The target is a DOMON-like domain-containing protein from Synechococcales.

Target sequence: MARHPVMVRQVCPLVPFSPDASPTLLASAEFVWEEHNTLELSFSLRPTQLGQQLPMLDFMDTAPGSSQGSGQRLDGLWEHTCFEAFFAQPNQDRYWELNVSPTGDWNLYRFESYRTDRVREQTPKPMIHWQSSKRDCRCTIVLSLDPWWTPVQLPELAISMVLKDSHNDLSYWALSHHGNEPDFHDRRAFLSA

Starting minibinder sequence: MWKTFKVNIKGKEYPLTLWIPEDAKVTLKVEDDEENGYYKVTAYYKDDLGEPQSSFKIFYKEN

The two are predicted to dock like this:
Amino acid sequence: MARHPVMVRQVCPLVPFSPDASPTLLASAEFVWEEHNTLELSFSLRPTQLGQQLPMLDFMDTAPGSSQGSGQRLDGLWEHTCFEAFFAQPNQDRYWELNVSPTGDWNLYRFESYRTDRVREQTPKPMIHWQSSKRDCRCTIVLSLDPWWTPVQLPELAISMVLKDSHNDLSYWALSHHGNEPDFHDRRAFLSA
Amino acid sequence: MWKTFKVNIKGKEYPLTLWIPEDAKVTLKVEDDEENGYYKVTAYYKDDLGEPQSSFKIFYKEN
């Protein structure tokens, strides 16, 4: 079966806002943009040293990530471990925010400008697959942007996540950080391919 | 670090911006997909753990 050509594939580290947040943890994201209006994301957590285990992270108590058929559209996922992507058409103020939890819960918001006029975008549920072990965690997401992403073109893209540890402390990880506080909505962090 | 490579293909220059580990040795491969009308440029490098990685971008040919 012939597939659409993949427009872009990139693997990027995610860096913590606070330099001493979890120094034994490596976080990265892979994204793939496909010409038929599909965004694929894969978040990976690994220890910095071979043979080490991941630090104790809280993947939320309310809905285990192994629940089959679950995957509710929920607000507030960023209060716990949450994988995020932001994307916008080039040179437009409007942008979308994708949130995905290890439990398979999710949401997709549209903003008309920086943190303004947030609404839930009408979209099918993304495919979400969570895997975890003592040494490796991975969240893979496939999101169709049809029919609301027009024109069909490569987005400006930011990738980030919130990690909640076993002490209920949150850390904020992104491709880049700008300013004095974590701010994943900062358009300066969006990549232009 | 974000790094831009200026890739010359048949006399035209294509900007390829990718995140690459600092000081990583990068090999670029250009593939000409004549059937679909694009070039595929792949960067190969090793990540900070020494594991092989690749990243690529497709450039549609201009008229």

All structures and binding outcomes here are computed predictions, untested by experiment.

## Design 1: Leu49Arg

Problem: Is the Leu49Arg variant predicted to bind better than the starting design?

Solution: No, it is predicted to be comparable, so the start remains the current lead. The binder's loop residue Leu49 rests against target Leu26. The arginine cannot be placed reliably, leaving the tie unexplained.

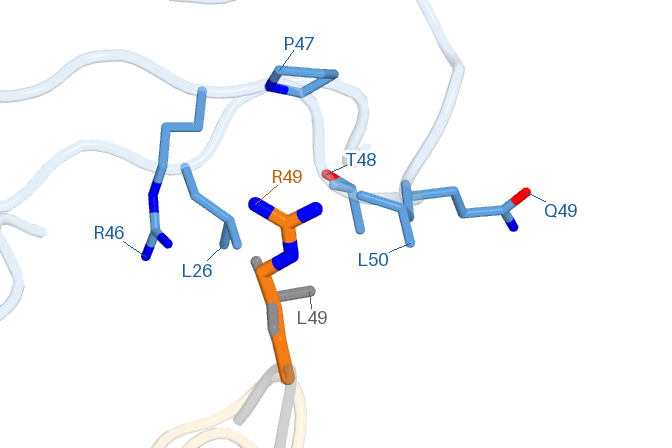
Leu49Arg near target Leu26 and Arg46 through Leu50, with the old side chain gray, the new one orange and target residues blue. Each close-up shows one of several predicted models, with close polar atoms joined by dashes; the discussion ignores those that don't recur across predictions.

## Design 2: Asp47Ile

Problem: Could you say whether Asp47Ile is a favourable replacement?

Solution: It is predicted to be neutral and is not kept. Asp47, on binder strand 4, forms a salt bridge with target Arg46. Isoleucine's position is uncertain, but it carries no charge, which suggests the bridge is dispensable.

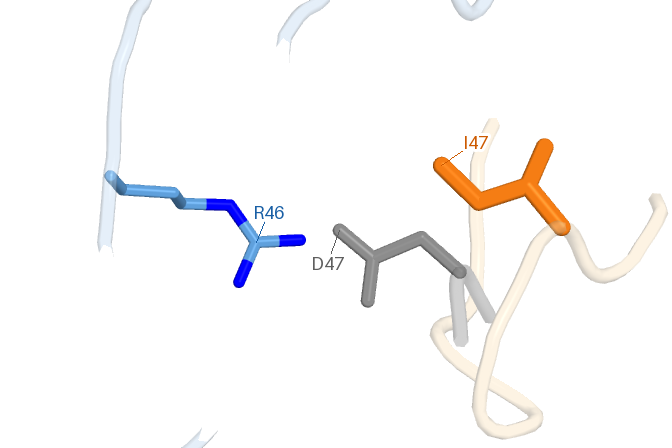
Asp47Ile beside target Arg46.

## Design 3: Leu18Glu, Glu51Tyr, Ser54Ala

Problem: What would you expect Leu18Glu, Glu51Tyr and Ser54Ala together to do to binding?

Solution: They are predicted to weaken it, and the current lead stands. Beforehand, binder Leu18 lies against target Gln10, binder Glu51 grazes target Arg46, and binder Ser54 hydrogen-bonds to target Arg9. None of the new residues is modelled with confidence, and none can be blamed alone.

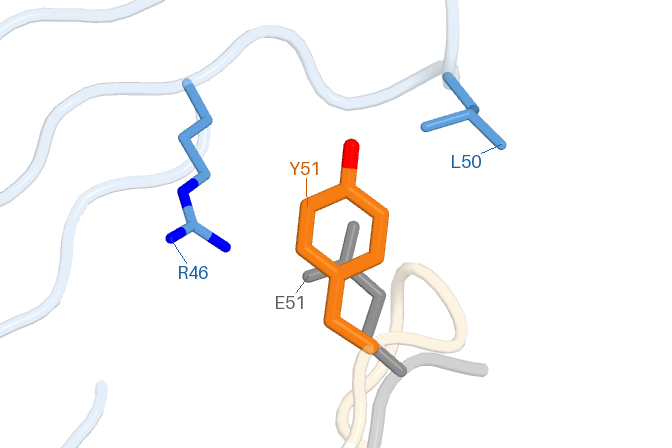
Glu51Tyr with target Arg46 and Leu50.

## Design 4: Trp2Leu

Problem: Does Trp2Leu improve recognition of the target?

Solution: Yes, predicted recognition improves greatly, and this becomes the current lead. On binder strand 1, tryptophan touches target Cys12 and Leu191, whereas leucine keeps only Leu191. Binder Trp19 meanwhile gains target Leu175, giving up Pro13 and a backbone hydrogen bond to Gln10. A smaller residue at position 2 may let Trp19 settle onto this hydrophobic patch.

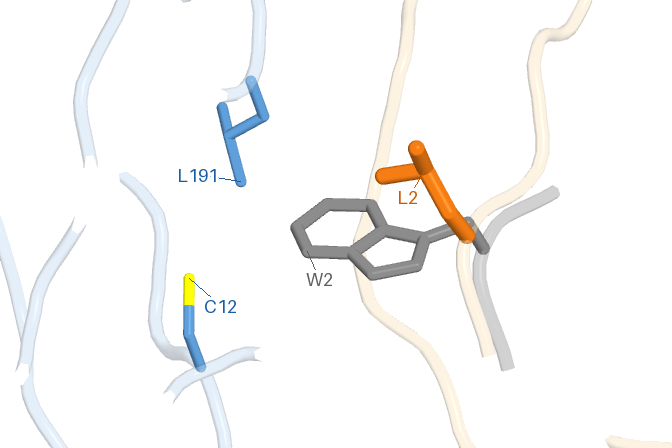
Trp2Leu with target Cys12 and Leu191.

## Design 5: Leu18Lys

Problem: Is the Leu18Lys variant predicted to be the better binder?

Solution: No, it is predicted to be far worse and is dropped. Leu18, on binder strand 2, only brushes target Gln10. Lysine packs there and hydrogen-bonds to the backbone of target Arg9, but binder Thr17 loses its bond to Gln10, and binder Trp19 leaves target Leu175 and Leu191. The neighbours' losses seem to outweigh the gains.

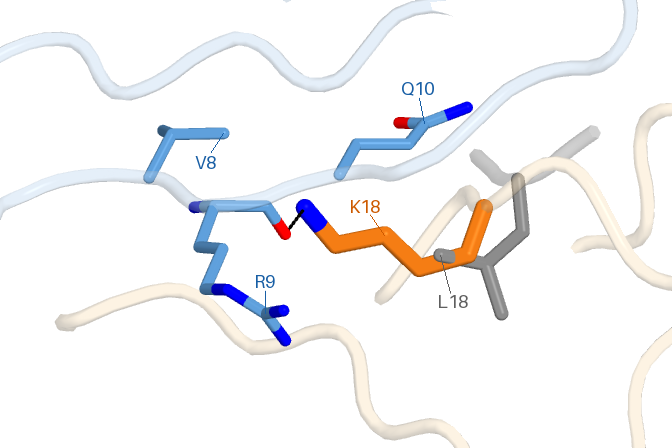
Leu18Lys with target Val8, Arg9 and Gln10.

## Design 6: Thr17Gln, Leu49Thr, Ile58Phe

Problem: Would you call Thr17Gln, Leu49Thr and Ile58Phe a favourable combination?

Solution: No, it is predicted to be strongly unfavourable and is set aside. In the current lead, Thr17 bonds through its backbone to target Gln10, Leu49 touches target Leu26, Arg46 and Thr48, and Ile58 pairs backbones with target Met7. With no dependable placement for the replacements, the cause stays open.

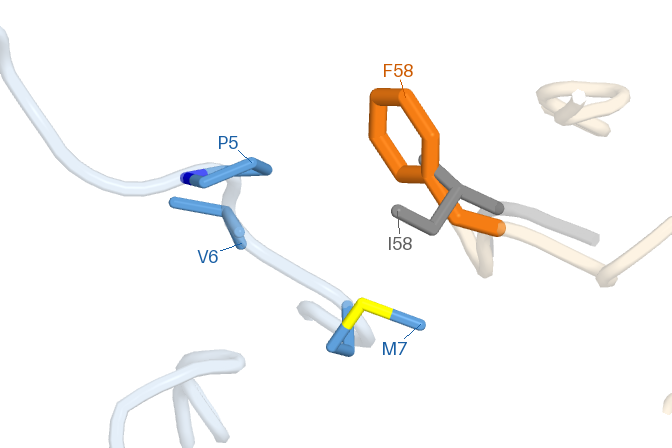
Ile58Phe with target Pro5, Val6 and Met7.

## Design 7: Gln53His

Problem: What, if anything, should Gln53His do to binding strength?

Solution: It is expected to weaken binding, so glutamine stays. Both residues lie against target Val11 from binder strand 5, and the contacts do not explain the decline.

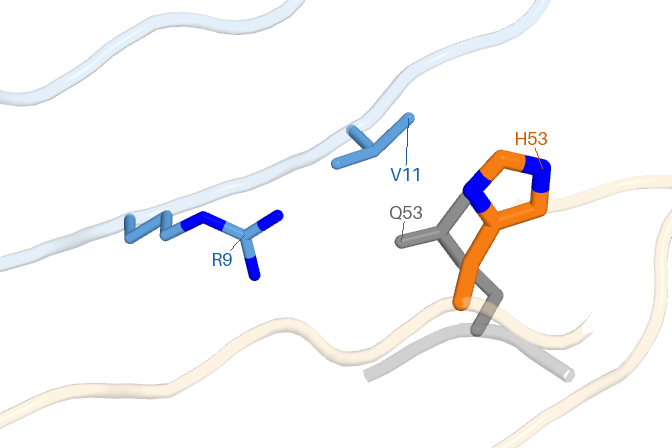
Gln53His with target Arg9 and Val11.

## Design 8: Thr17Asn

Problem: Does Thr17Asn confer better recognition?

Solution: Yes, modelled recognition improves greatly, and Asn17 joins the current lead. Asparagine keeps threonine's backbone hydrogen bond to target Gln10, while adding packing against target Leu191 and a hydrogen bond to the backbone of target Ser192. Binder Trp19 also regains its backbone bond to Gln10. The amide plausibly helps tie binder strand 2 to the target's C-terminal tail.

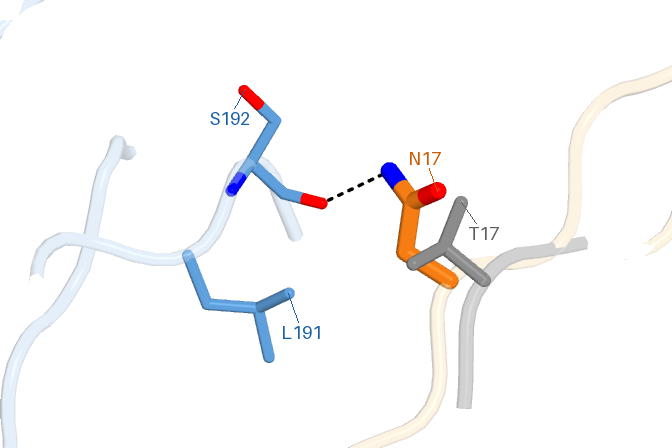
Thr17Asn with target Leu191 and Ser192.

## Design 9: Trp19Tyr

Problem: Is the Trp19Tyr variant predicted to bind better?

Solution: Yes, it is predicted to be better and becomes the current lead. On binder strand 2, tyrosine preserves the backbone bond to target Gln10 and the packing against target Cys12, Leu175, Ser176 and Leu191. It adds a hydrogen bond to Ser176, and binder Tyr60 gains one to the backbone of target His4. New bonds need not be the cause, since less bulk may simply fit better.

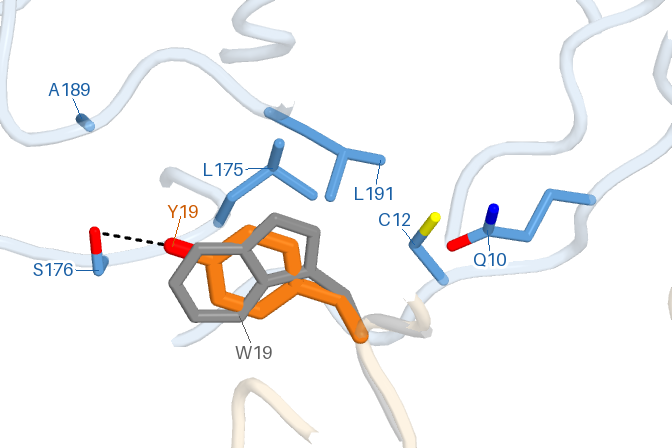
Trp19Tyr among target Gln10, Cys12, Leu175, Ser176 and Leu191.

## Design 10: Met1Tyr, Tyr19Phe, Ser54Ala

Problem: Are Met1Tyr, Tyr19Phe and Ser54Ala together favourable for binding?

Solution: No, they are predicted to be very unfavourable, and none is kept. Binder Tyr1 reaches target Pro13, where methionine had no steady partner. Binder Phe19 loses target Ser176 and picks up Phe31, Ser192 and Ala193. Binder position 54 trades a backbone bond to target Arg9 for packing against Gln10. The binder also shifts on the target, and no replacement's effect can be separated out.

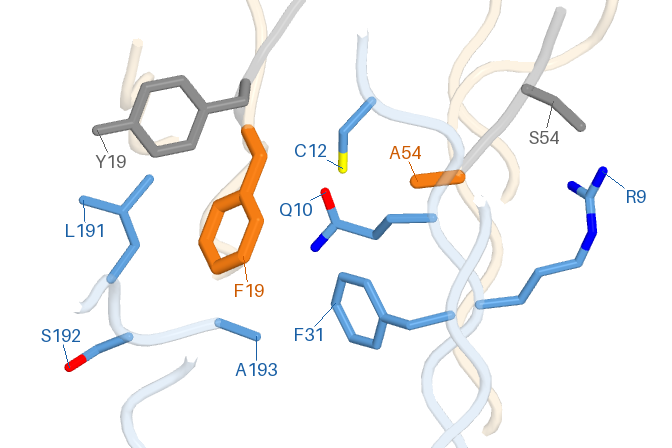
Tyr19Phe and Ser54Ala with target Arg9, Gln10, Cys12, Phe31 and Leu191 through Ala193.

## Design 11: Ser55Trp

Problem: How would you expect Ser55Trp to affect binding?

Solution: It is predicted to weaken binding sharply, so serine stays. Ser55, on binder strand 5, sits against target Gln10 and hydrogen-bonds to the backbone of target Val11. Tryptophan has no well-defined placement; it lacks the hydroxyl and may be too large for the space.

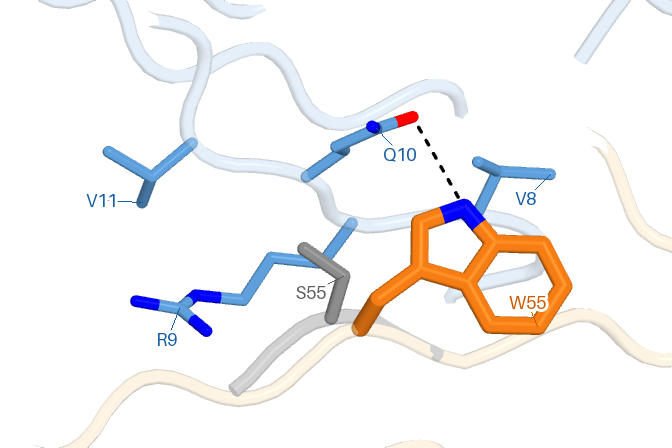
Ser55Trp with target Val8 through Val11.

## Design 12: Tyr19Met

Problem: Does Tyr19Met improve recognition?

Solution: No, computed recognition is about the same, and the current lead holds. Methionine retains the backbone bond to target Gln10 and contact with target Cys12, Leu175 and Leu191, but loses Ser176. Apparently neither the aromatic ring nor its hydroxyl is essential.

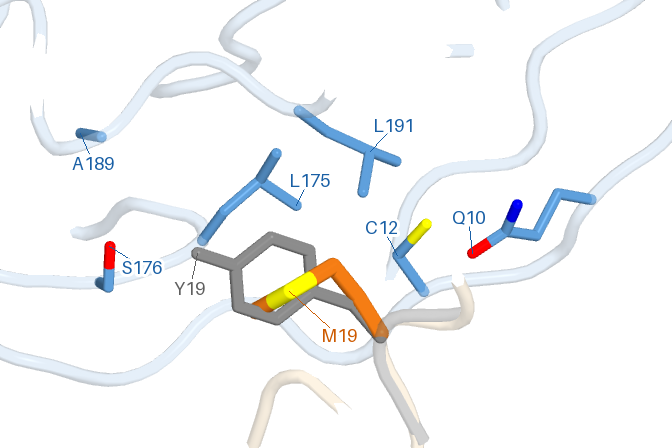
Tyr19Met among target Gln10, Cys12, Leu175, Ser176 and Leu191.

## Design 13: Lys40Arg

Problem: Is the Lys40Arg variant predicted to be the better binder?

Solution: No, it is predicted to be comparable, so lysine stays. Lys40, on binder strand 4, skims target His4, while arginine finds no lasting contact. Binder Ile58 and Tyr60 lose contacts around target Arg3 and His4, seemingly at little cost.

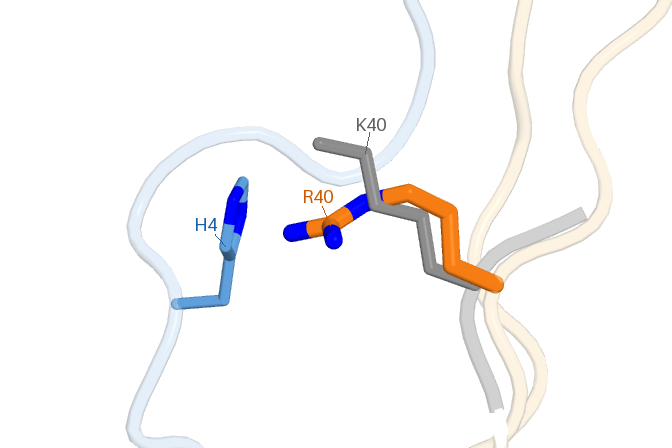
Lys40Arg near target His4.

## Design 14: Tyr19Ser, Tyr45Trp, Asp48Pro

Problem: Could you say whether Tyr19Ser, Tyr45Trp and Asp48Pro together favour binding?

Solution: Yes, they are predicted to be favourable, and all enter the current lead. Binder Ser19 keeps only target Gln10 and Cys12, while binder Leu2 takes up target Leu175 and Leu191. On binder strand 4, Trp45 packs against target Val11, whose backbone the tyrosine had hydrogen-bonded. In the binder's loop, Pro48 touches target Leu26, as aspartate did. Better hydrophobic packing may offset binder Glu51's lost salt bridge to target Arg46, but no single replacement can take the credit.

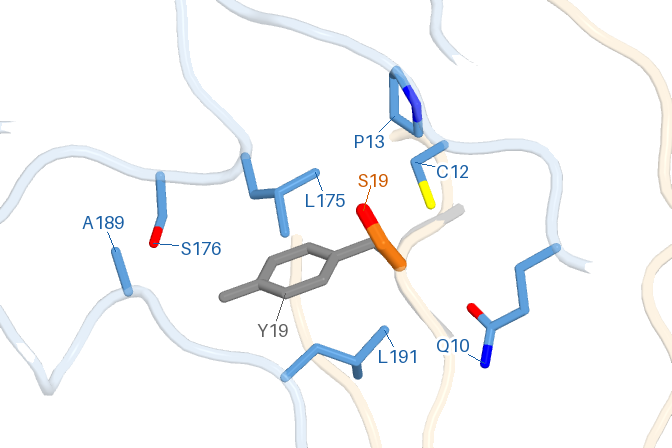
Tyr19Ser among target Gln10, Cys12, Leu175, Ser176 and Leu191.

## Design 15: Ile58Thr

Problem: What would you expect Ile58Thr to do to binding strength?

Solution: It is predicted to weaken binding and is not kept. Ile58, on binder strand 5, lies against target His4 and Met7. Threonine preserves the backbone pairing with Met7 and adds a hydrogen bond there, but loses the packing. Nonpolar contact appears to be worth more here.

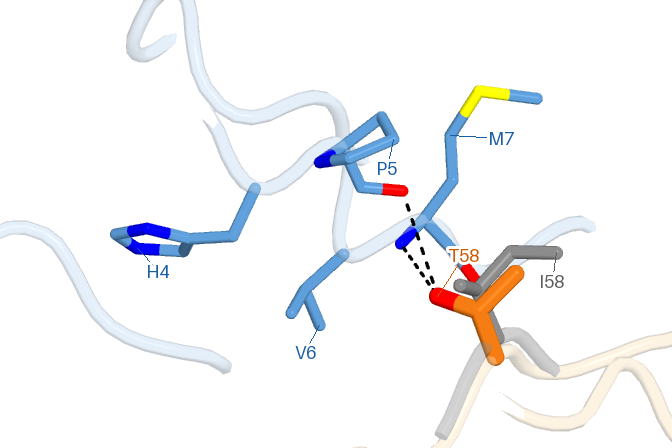
Ile58Thr with target His4 through Met7.

## Design 16: Leu18Thr

Problem: Does Leu18Thr confer improved recognition?

Solution: No, predicted recognition worsens, so leucine stays. Both residues scarcely reach target Gln10 and Leu191, yet with threonine, binder Ser19 loses its backbone bond to Gln10. As the lysine variant also suggests, leucine may help hold its strand in position.

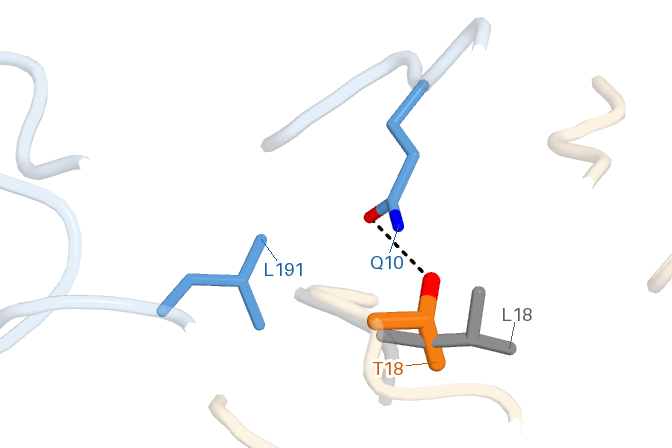
Leu18Thr with target Gln10 and Leu191.

## Design 17: Glu35Ile

Problem: Is the Glu35Ile variant predicted to bind better?

Solution: No, it is predicted to be comparable, and the current lead stands. The binder's loop residue Glu35 grazes target Met1, whereas isoleucine has no consistent partner. Binder Asn36 loses its bond to the backbone of target Ala2, perhaps balanced by binder Glu51 regaining its salt bridge with target Arg46.

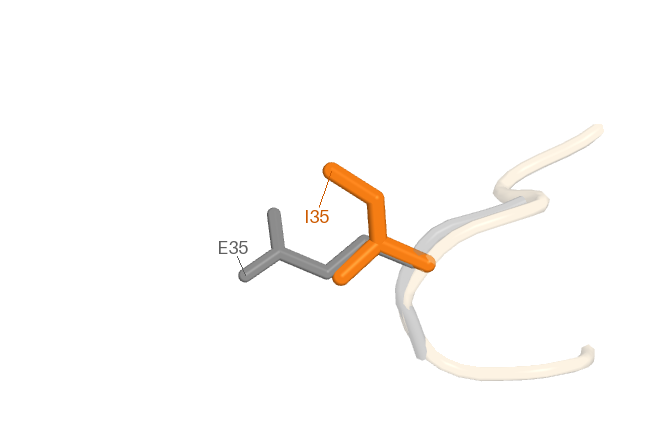
Glu35Ile, with no target residue close enough to draw.

## What the target wants

The best design overall is design 14, predicted to bind far better than the start, with a confidently modelled interface. Relative to the start, it carries Trp2Leu, Thr17Asn, Trp19Ser, Tyr45Trp and Asp48Pro.

Final sequence: MLKTFKVNIKGKEYPLNLSIPEDAKVTLKVEDDEENGYYKVTAYWKDPLGEPQSSFKIFYKEN

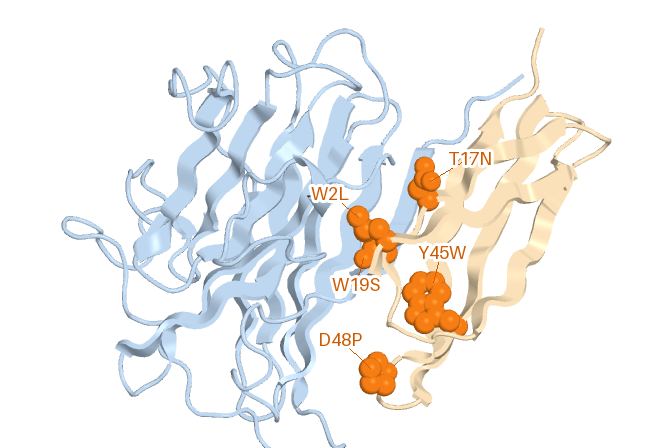
The final complex, with the target pale blue, the binder pale orange and side chains that differ from the start as orange spheres.

The predictions favour a binder that hydrogen-bonds along the target strand from Met7 to Val11. Binder Phe56 and Ile58 pair backbones with target Arg9 and Met7, while binder positions 17 and 19 hold target Gln10. Around these bonds, the binder fares better with small serine at 55, nonpolar isoleucine at 58, and asparagine at 17 reaching target Ser192.

The target's Leu175 and Leu191 patch appears to prefer hydrophobic cover of moderate size, supplied by binder Leu2. Binder position 19 accepts tyrosine or methionine, or serine alongside Trp45 and Pro48. Binder positions 35, 40, 47 and 49 each tolerate the replacement tried alone.

The predictions argue against tryptophan at binder positions 2, 19 and 55, lysine or threonine in place of Leu18, histidine at 53 and threonine at 58. They favour preserving packing and neighbouring backbone bonds over adding a hydrogen bond at their expense.